A nanobody against an AsnC family transcriptional regulator

The surface covered by this nanobody consisted of one face of a helix, the loop after it and an adjoining strand. It belonged to an AsnC family transcriptional regulator from Rhodobacterales, and the sequence used may represent a single domain. All structures and binding effects described here came from computation rather than experiment.

Target sequence: MRCVFVNIRCKPGTSYKVAEDIALREFHSELYSTSGPFDLLLKLYISDKDDVGKFINENLLQIPNIERTETTLTFKAF

Starting nanobody: QVQLVETGGGSVQAGDSLTLSCAASERLSSFRILGWYRQVPGKEREPVAALAVISERTNYADSVEGRFTISRDNAKNTMYLRMSSLKPEDTAVYYCAAMRFIDGGGREYYWGQGTQVTVSS

The two are predicted to dock like this:
Amino acid sequence: MRCVFVNIRCKPGTSYKVAEDIALREFHSELYSTSGPFDLLLKLYISDKDDVGKFINENLLQIPNIERTETTLTFKAF
Amino acid sequence: QVQLVETGGGSVQAGDSLTLSCAASERLSSFRILGWYRQVPGKEREPVAALAVISERTNYADSVEGRFTISRDNAKNTMYLRMSSLKPEDTAVYYCAAMRFIDGGGREYYWGQGTQVTVSS
Repeated sequence: MRCVFVNIRCKPGTSYKVAEDIALREFHSELYSTSGPFDLLLKLYISDKDDVGKFINENLLQIPNIERTETTLTFKAF
Repeated sequence: QVQLVETGGGSVQAGDSLTLSCAASERLSSFRILGWYRQVPGKEREPVAALAVISERTNYADSVEGRFTISRDNAKNTMYLRMSSLKPEDTAVYYCAAMRFIDGGGREYYWGQGTQVTVSS
């Protein structure tokens, strides 16, 4: 399993709907609202056998009201 | 203390319909996801149906899509699972669930005690 962080920018006023729709799909471990250029920070684990880009496109980018995302891969947990 | 109580389980024949009810001790609008899960003895509990409270979007397991419908009545603080065209493989203990987001980024789930559904061929 690889730990991945995704910053999510939502259409104004829609972050609760987006958070709800992410939770509906049951693929993440933690989700936060954040300040700055993004509205949500998503922590998830992806199987080492799966394509990260394909996973994000199929599960996250299909959710209404997401304008853009930035994904950070991780290498080592301390 | 959040309490969820399932009713409506029972024994039916294949092809029959059955509606499960789940009464909540709090307003349904205090949750973000409402859902139904099921468990066959010796196997893991699996998701069946879910409803997002604000967006009103739904998600169903492939095995029940087109046959089962999740719904709610906010005035009664009750969610439902309408099951039609029941099959023997739908035999399980059914649990209602509700979810809130919590500080710290996680999710808190509340569970009912379960109701048995048995479908005979």

Residues were numbered sequentially along each chain, not by an antibody scheme. The target's helix presented charged Lys17, Glu20 and Asp21 beside nonpolar Ala19, Ala23 and Leu24. The binder's CDR1 and CDR2 lay against this face, while CDR3 spanned the helix and the strand at Leu31 and Tyr32. Each mutant was compared with the parent sequence, meaning the best design at that point.

The first mutant combined I54L and N59Q in CDR2, and its predicted affinity was higher. Leu54 kept the backbone hydrogen bond to the target's Glu20 but rested against Tyr16 instead of Lys17, while Gln59 lay on Leu24 as asparagine had. The binder's Arg32 also gained a salt bridge to Glu20. Leucine's shape may have suited the aromatic ring, although neither substitution was tested alone. Both entered the parent sequence.

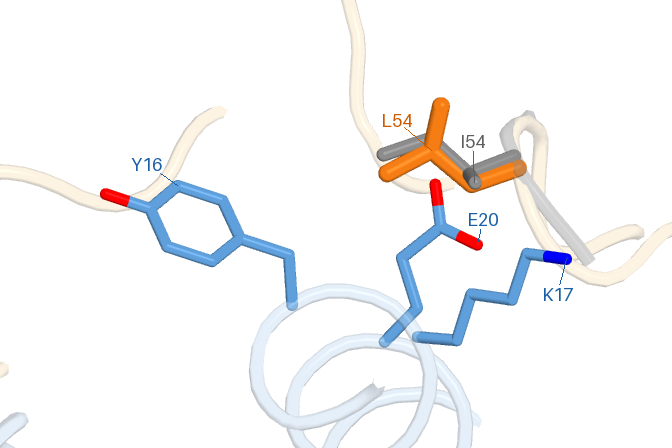
I54L beside target Tyr16, Lys17 and Glu20, with the old side chain gray, the new one orange and target residues blue. Here and below, any dashes link polar atoms that lie close in one sampled model; the text counts only contacts that most of the models share.

With L54Q and F101W, predicted affinity fell sharply. Polar Gln54 left the target's Tyr16 and only grazed Glu20, and in CDR3 the larger Trp101 reached Tyr16 but gave up Ala23. Despite new contacts with Phe27 and Ser29, the binder lost its Arg32 salt bridge and the hydrogen bonds from Val53 to Glu20 and framework Tyr37 to Glu26, suggesting a shifted interface.

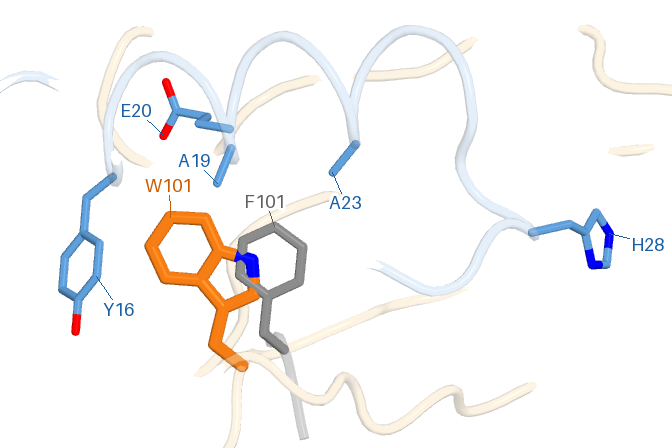
F101W with target Tyr16, Ala19, Glu20, Ala23 and His28.

The mutant carrying R57I and R107V ranked far worse. In the parent sequence, Arg57 of CDR2 lay against the target's Asp21 and Pro64, and Arg107 of CDR3 touched Ala23 and hydrogen-bonded to its backbone. Neither branched hydrocarbon could donate such a bond, but the mutant could not be placed reliably, so the cause remained uncertain.

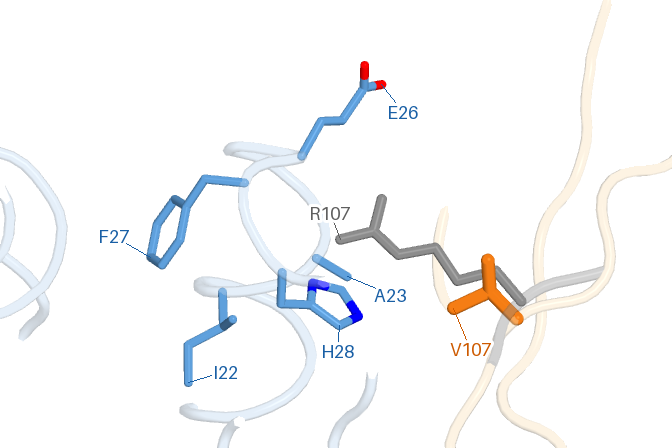
R107V near target Ile22, Ala23, Glu26, Phe27 and His28.

R107Q alone lowered predicted affinity. Glutamine hardly reached the target's Ala23 and made no hydrogen bond to its backbone. Arginine's length and charge probably served better at the end of the helix, where backbone carbonyls tend to be exposed.

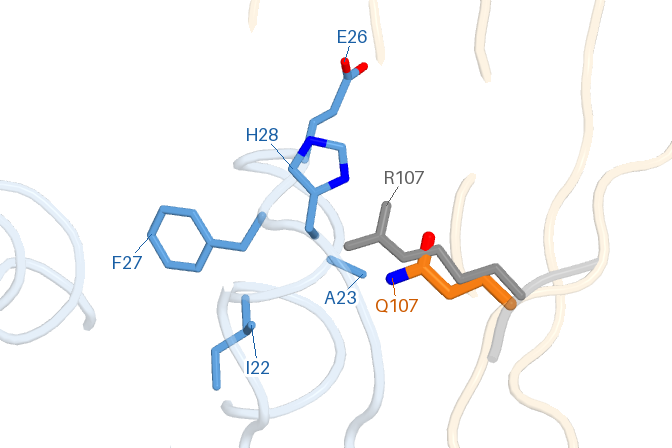
R107Q among target Ile22, Ala23, Glu26, Phe27 and His28.

Pairing G105R with R107Y in CDR3 gave a much lower predicted affinity. Tyr107 still lay on the target's Ala23, but without the hydrogen bond. Gly105 had bonded backbone to backbone with Leu31, whereas arginine only brushed the strand, and the neighboring bond from the binder's Gly104 to Tyr32 disappeared too.

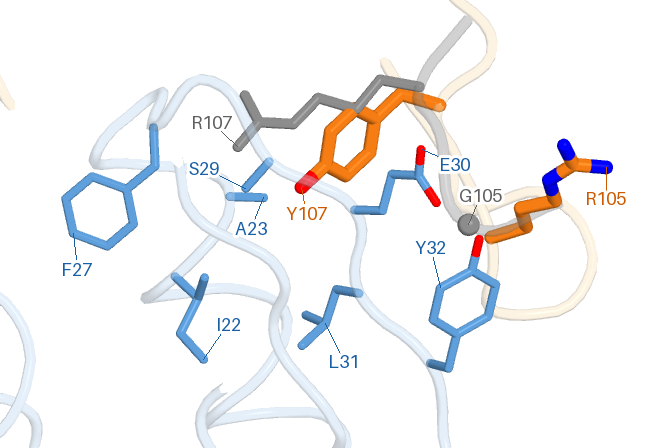
R107Y and G105R with target Ile22, Ala23, Phe27, Ser29, Glu30, Leu31 and Tyr32.

L51F together with F101G ranked worse. Position 51 in CDR2 remained marginal to the target's Leu24, while glycine removed the ring that had covered Ala19, Glu20 and Ala23. Small gains elsewhere came with the loss of the binder's Val53 hydrogen bond and Arg107 packing. The missing ring was the likelier cause.

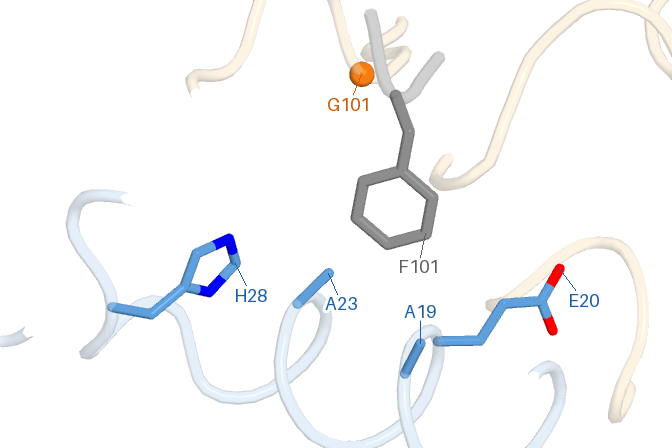
F101G opposite target Ala19, Glu20, Ala23 and His28.

For L54E with G106A, predicted affinity dropped steeply. The binder's Gly106 had held no consistent contact, whereas Leu54 had lain against the target's Tyr16 and Glu20. A carboxylate there might have been repelled by Glu20, but no dependable model of the complex emerged to show it.

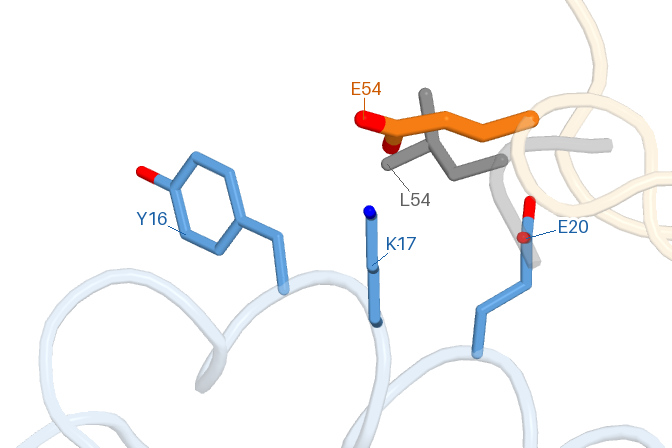
L54E next to target Tyr16, Lys17 and Glu20.

Predicted affinity was lower when A52G accompanied F101W. Without its methyl group, position 52 in CDR2 scarcely met the target's Glu20 and Leu24. Trp101 still covered Ala19 and Ala23, but the binder's Arg32 salt bridge and the bond between Gly105 and the target's Leu31 were lost. Both tryptophan mutants thus lacked that salt bridge, although each carried another substitution.

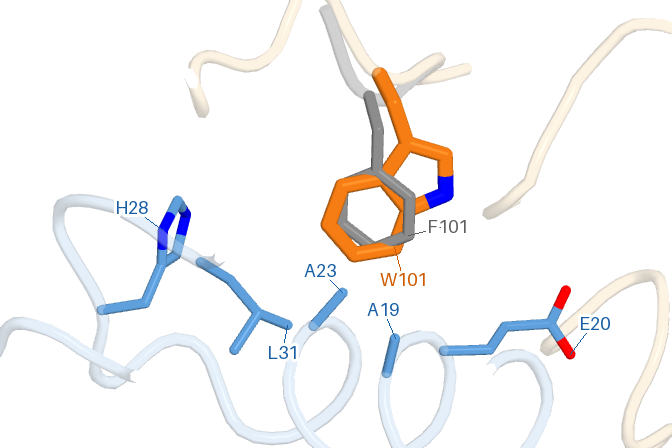
F101W alongside target Ala19, Glu20, Ala23, His28 and Leu31.

The L54A and G104R mutant ranked much worse. Both positions kept their backbone hydrogen bonds, to the target's Glu20 and Tyr32 respectively, but alanine no longer packed against Tyr16 or Glu20. That lost nonpolar contact offered an explanation, though a cost from arginine could not be excluded.

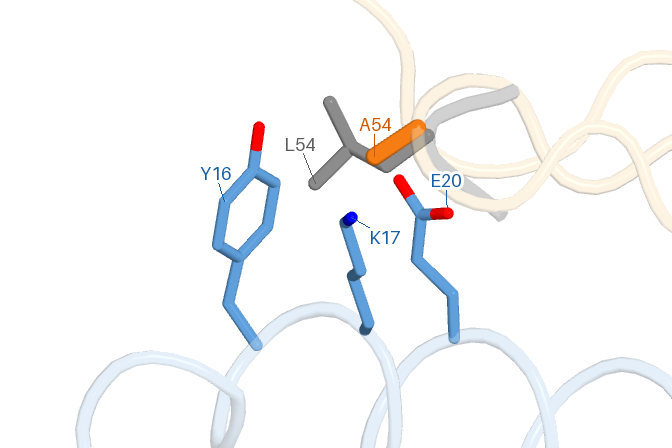
L54A facing target Tyr16, Lys17 and Glu20.

Combining L54I with G105L greatly reduced predicted affinity and left the binder's position unresolved. Isoleucine had been accommodated in the starting design, so suspicion fell mainly on Leu105, which put a bulky side chain where glycine had approached the target's Leu31.

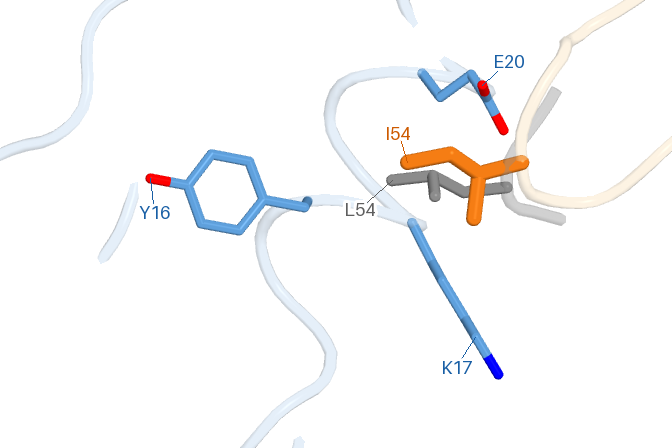
L54I with target Tyr16, Lys17 and Glu20.

S55H with R107Y also ranked far worse. The small Ser55 in CDR2 had hydrogen-bonded to the target's Glu20 through its backbone and also to Asp21, and Arg107 had bonded to Ala23. Rings might have fitted poorly at either site, but the modelled complex was too uncertain to tell.

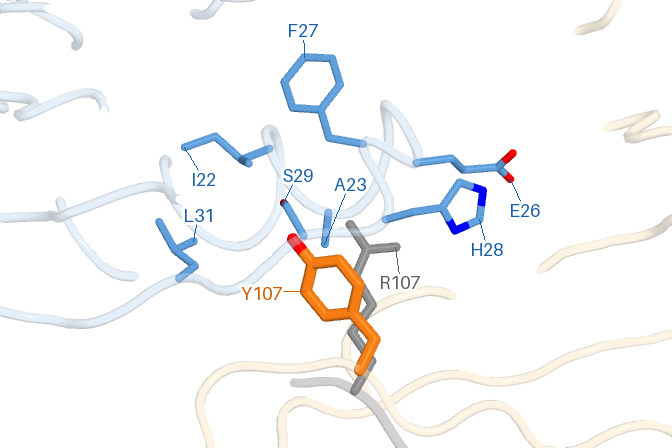
R107Y near target Ile22, Ala23, Glu26, Phe27, His28, Ser29 and Leu31.

Predicted affinity rose with the single substitution R57S. Arginine had rested on the target's Asp21 and Pro64, whereas serine hydrogen-bonded to Asp21. A short hydroxyl side chain apparently served this carboxylate better than a long, flexible cation, despite giving up the complementary charge. Ser57 joined the parent sequence.

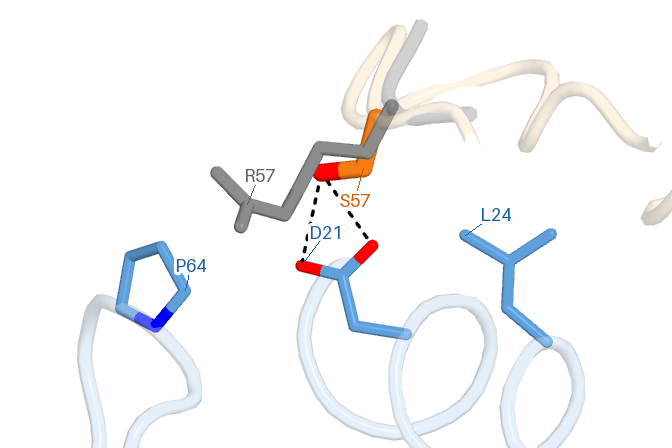
R57S with target Asp21, Leu24 and Pro64.

T58I and G104Y left predicted affinity essentially unchanged. Position 58 in CDR2 stayed at the fringe of the target's Leu24, and Tyr104 preserved the backbone hydrogen bond to Tyr32. Position 104 could evidently accept a large side chain, but neither substitution was retained.

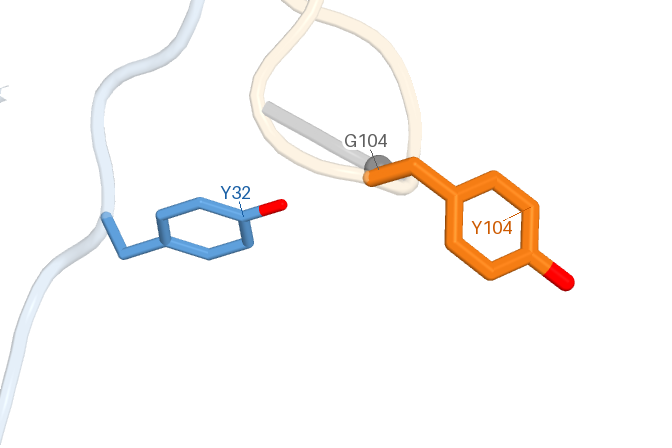
G104Y beside target Tyr32.

A mutant bearing A52G and G104A ranked worse. Ala104 maintained the bond to the target's Tyr32, but Gly52 again withdrew from Glu20 and Leu24. The binder's Leu54 also lost Tyr16, although Ser55 gained a bond to Glu20. Since position 104 had tolerated tyrosine, the missing methyl at 52 was the more plausible cause.

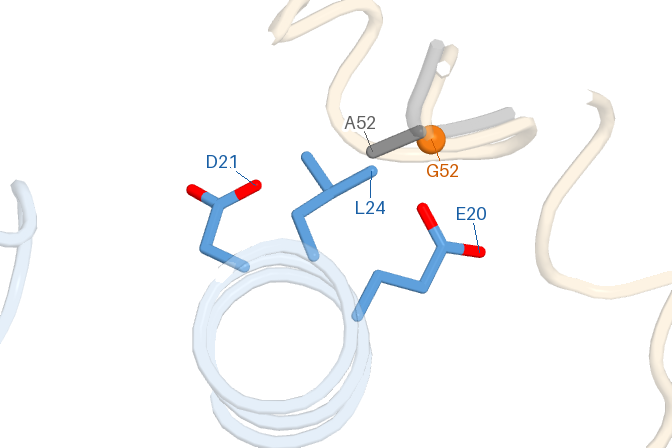
A52G opposite target Glu20, Asp21 and Leu24.

F101Q by itself produced a large fall in predicted affinity. Phenylalanine had covered the target's Ala19 and Ala23, while glutamine merely skimmed Leu31. The binder also lost contacts from Ile33 to Glu20 and Arg107 to Ser29. The two alanines presumably formed a flat nonpolar patch that suited a ring better than an amide.

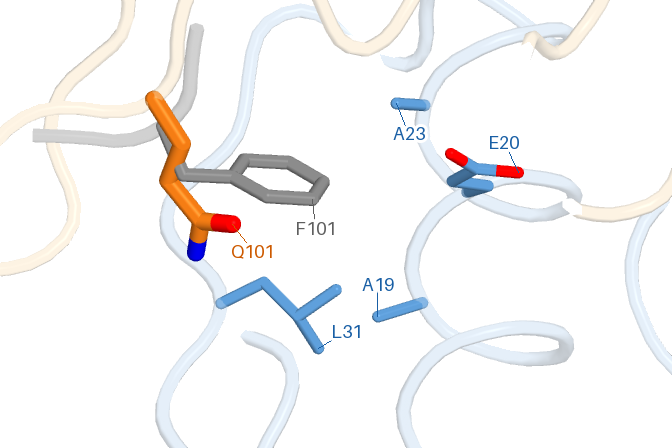
F101Q with target Ala19, Glu20, Ala23 and Leu31.

Predicted affinity was lower for G105T. Threonine packed against the target's Tyr32, but the backbone bond to Leu31 was gone, as was the bond from the binder's Gly104 to Tyr32. This isolated substitution suggested that glycine's small size or flexibility let CDR3 align with the strand.

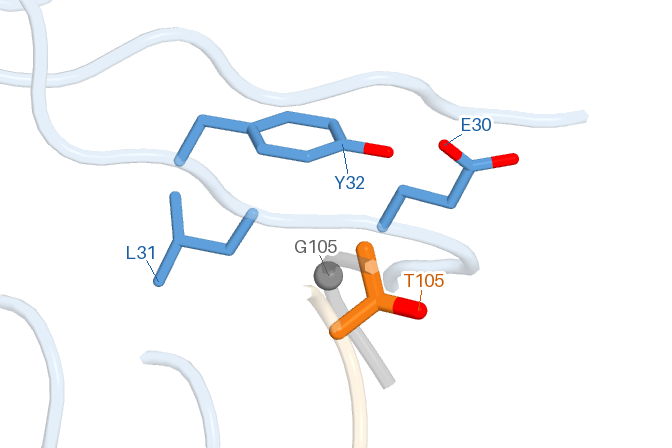
G105T beside target Glu30, Leu31 and Tyr32.

S57G combined with G105D ranked far worse. Gly57 had no hydroxyl to offer the target's Asp21, Asp105 made no lasting contact, and the binder's Gly104 again released Tyr32. Hydrogen bonds were therefore lost at both helix and strand, and their costs could not be separated.

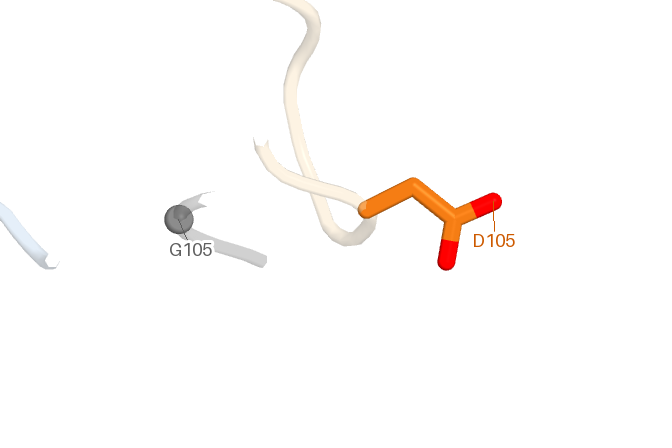
G105D, with the old binder laid onto the new pose and no target residue close enough to be drawn.

With V53Y in CDR2 and E108K in CDR3, predicted affinity was higher. Tyr53 kept valine's backbone hydrogen bond to the target's Glu20, neither residue at 108 made a stable contact, and the binder's Arg107 ceased to pack on Ala23. These contacts did not explain the gain, although the charge reversal might have complemented the acidic surface. Both substitutions were kept.

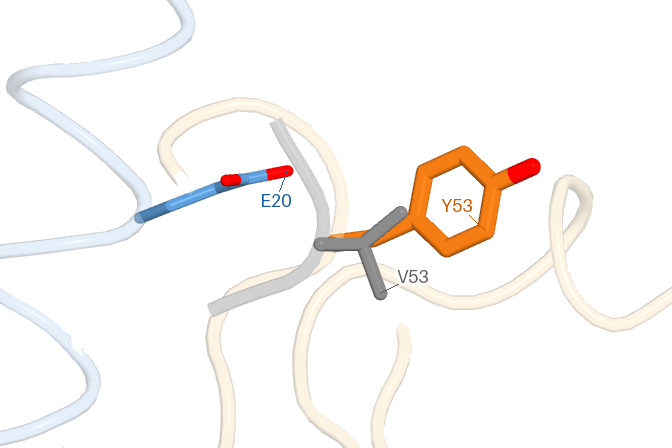
V53Y next to target Glu20.

This mutant was the best design overall. Carrying V53Y, I54L, R57S, N59Q and E108K, it ranked far better than the starting nanobody, with moderate confidence in its predicted interface.

Final nanobody: QVQLVETGGGSVQAGDSLTLSCAASERLSSFRILGWYRQVPGKEREPVAALAYLSESTQYADSVEGRFTISRDNAKNTMYLRMSSLKPEDTAVYYCAAMRFIDGGGRKYYWGQGTQVTVSS

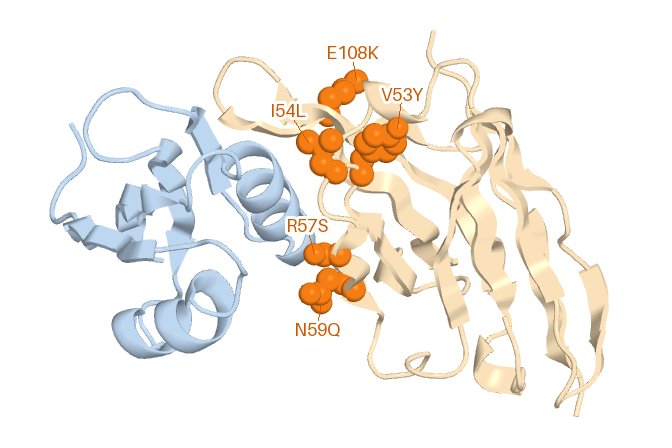
The final complex, with the target pale blue, the binder pale orange and side chains that differ from the start as orange spheres.

Overall, the predictions favored a binder that surrounded the target's Glu20, with backbone hydrogen bonds from positions 53 to 55 and a salt bridge from Arg32. Serines at 55 and 57 suited Asp21, and Tyr37 supplied a hydrogen bond to Glu26. Nonpolar contact came from Leu54 on Tyr16, Ile33 and Ala52 near Leu24, and Phe101 over Ala19 and Ala23. At the strand, the predictions favored glycine at 105 for backbone pairing with Leu31, while 104 bonded to Tyr32 with varied side chains. Arginine was preferred at 107, although its contacts varied between models. The clearest things to avoid were a polar replacement for Phe101, a side chain at 105 and loss of Arg107. Paired substitutions also argued, less directly, against glycine at 52, tryptophan or glycine at 101, and small, polar or acidic residues at 54.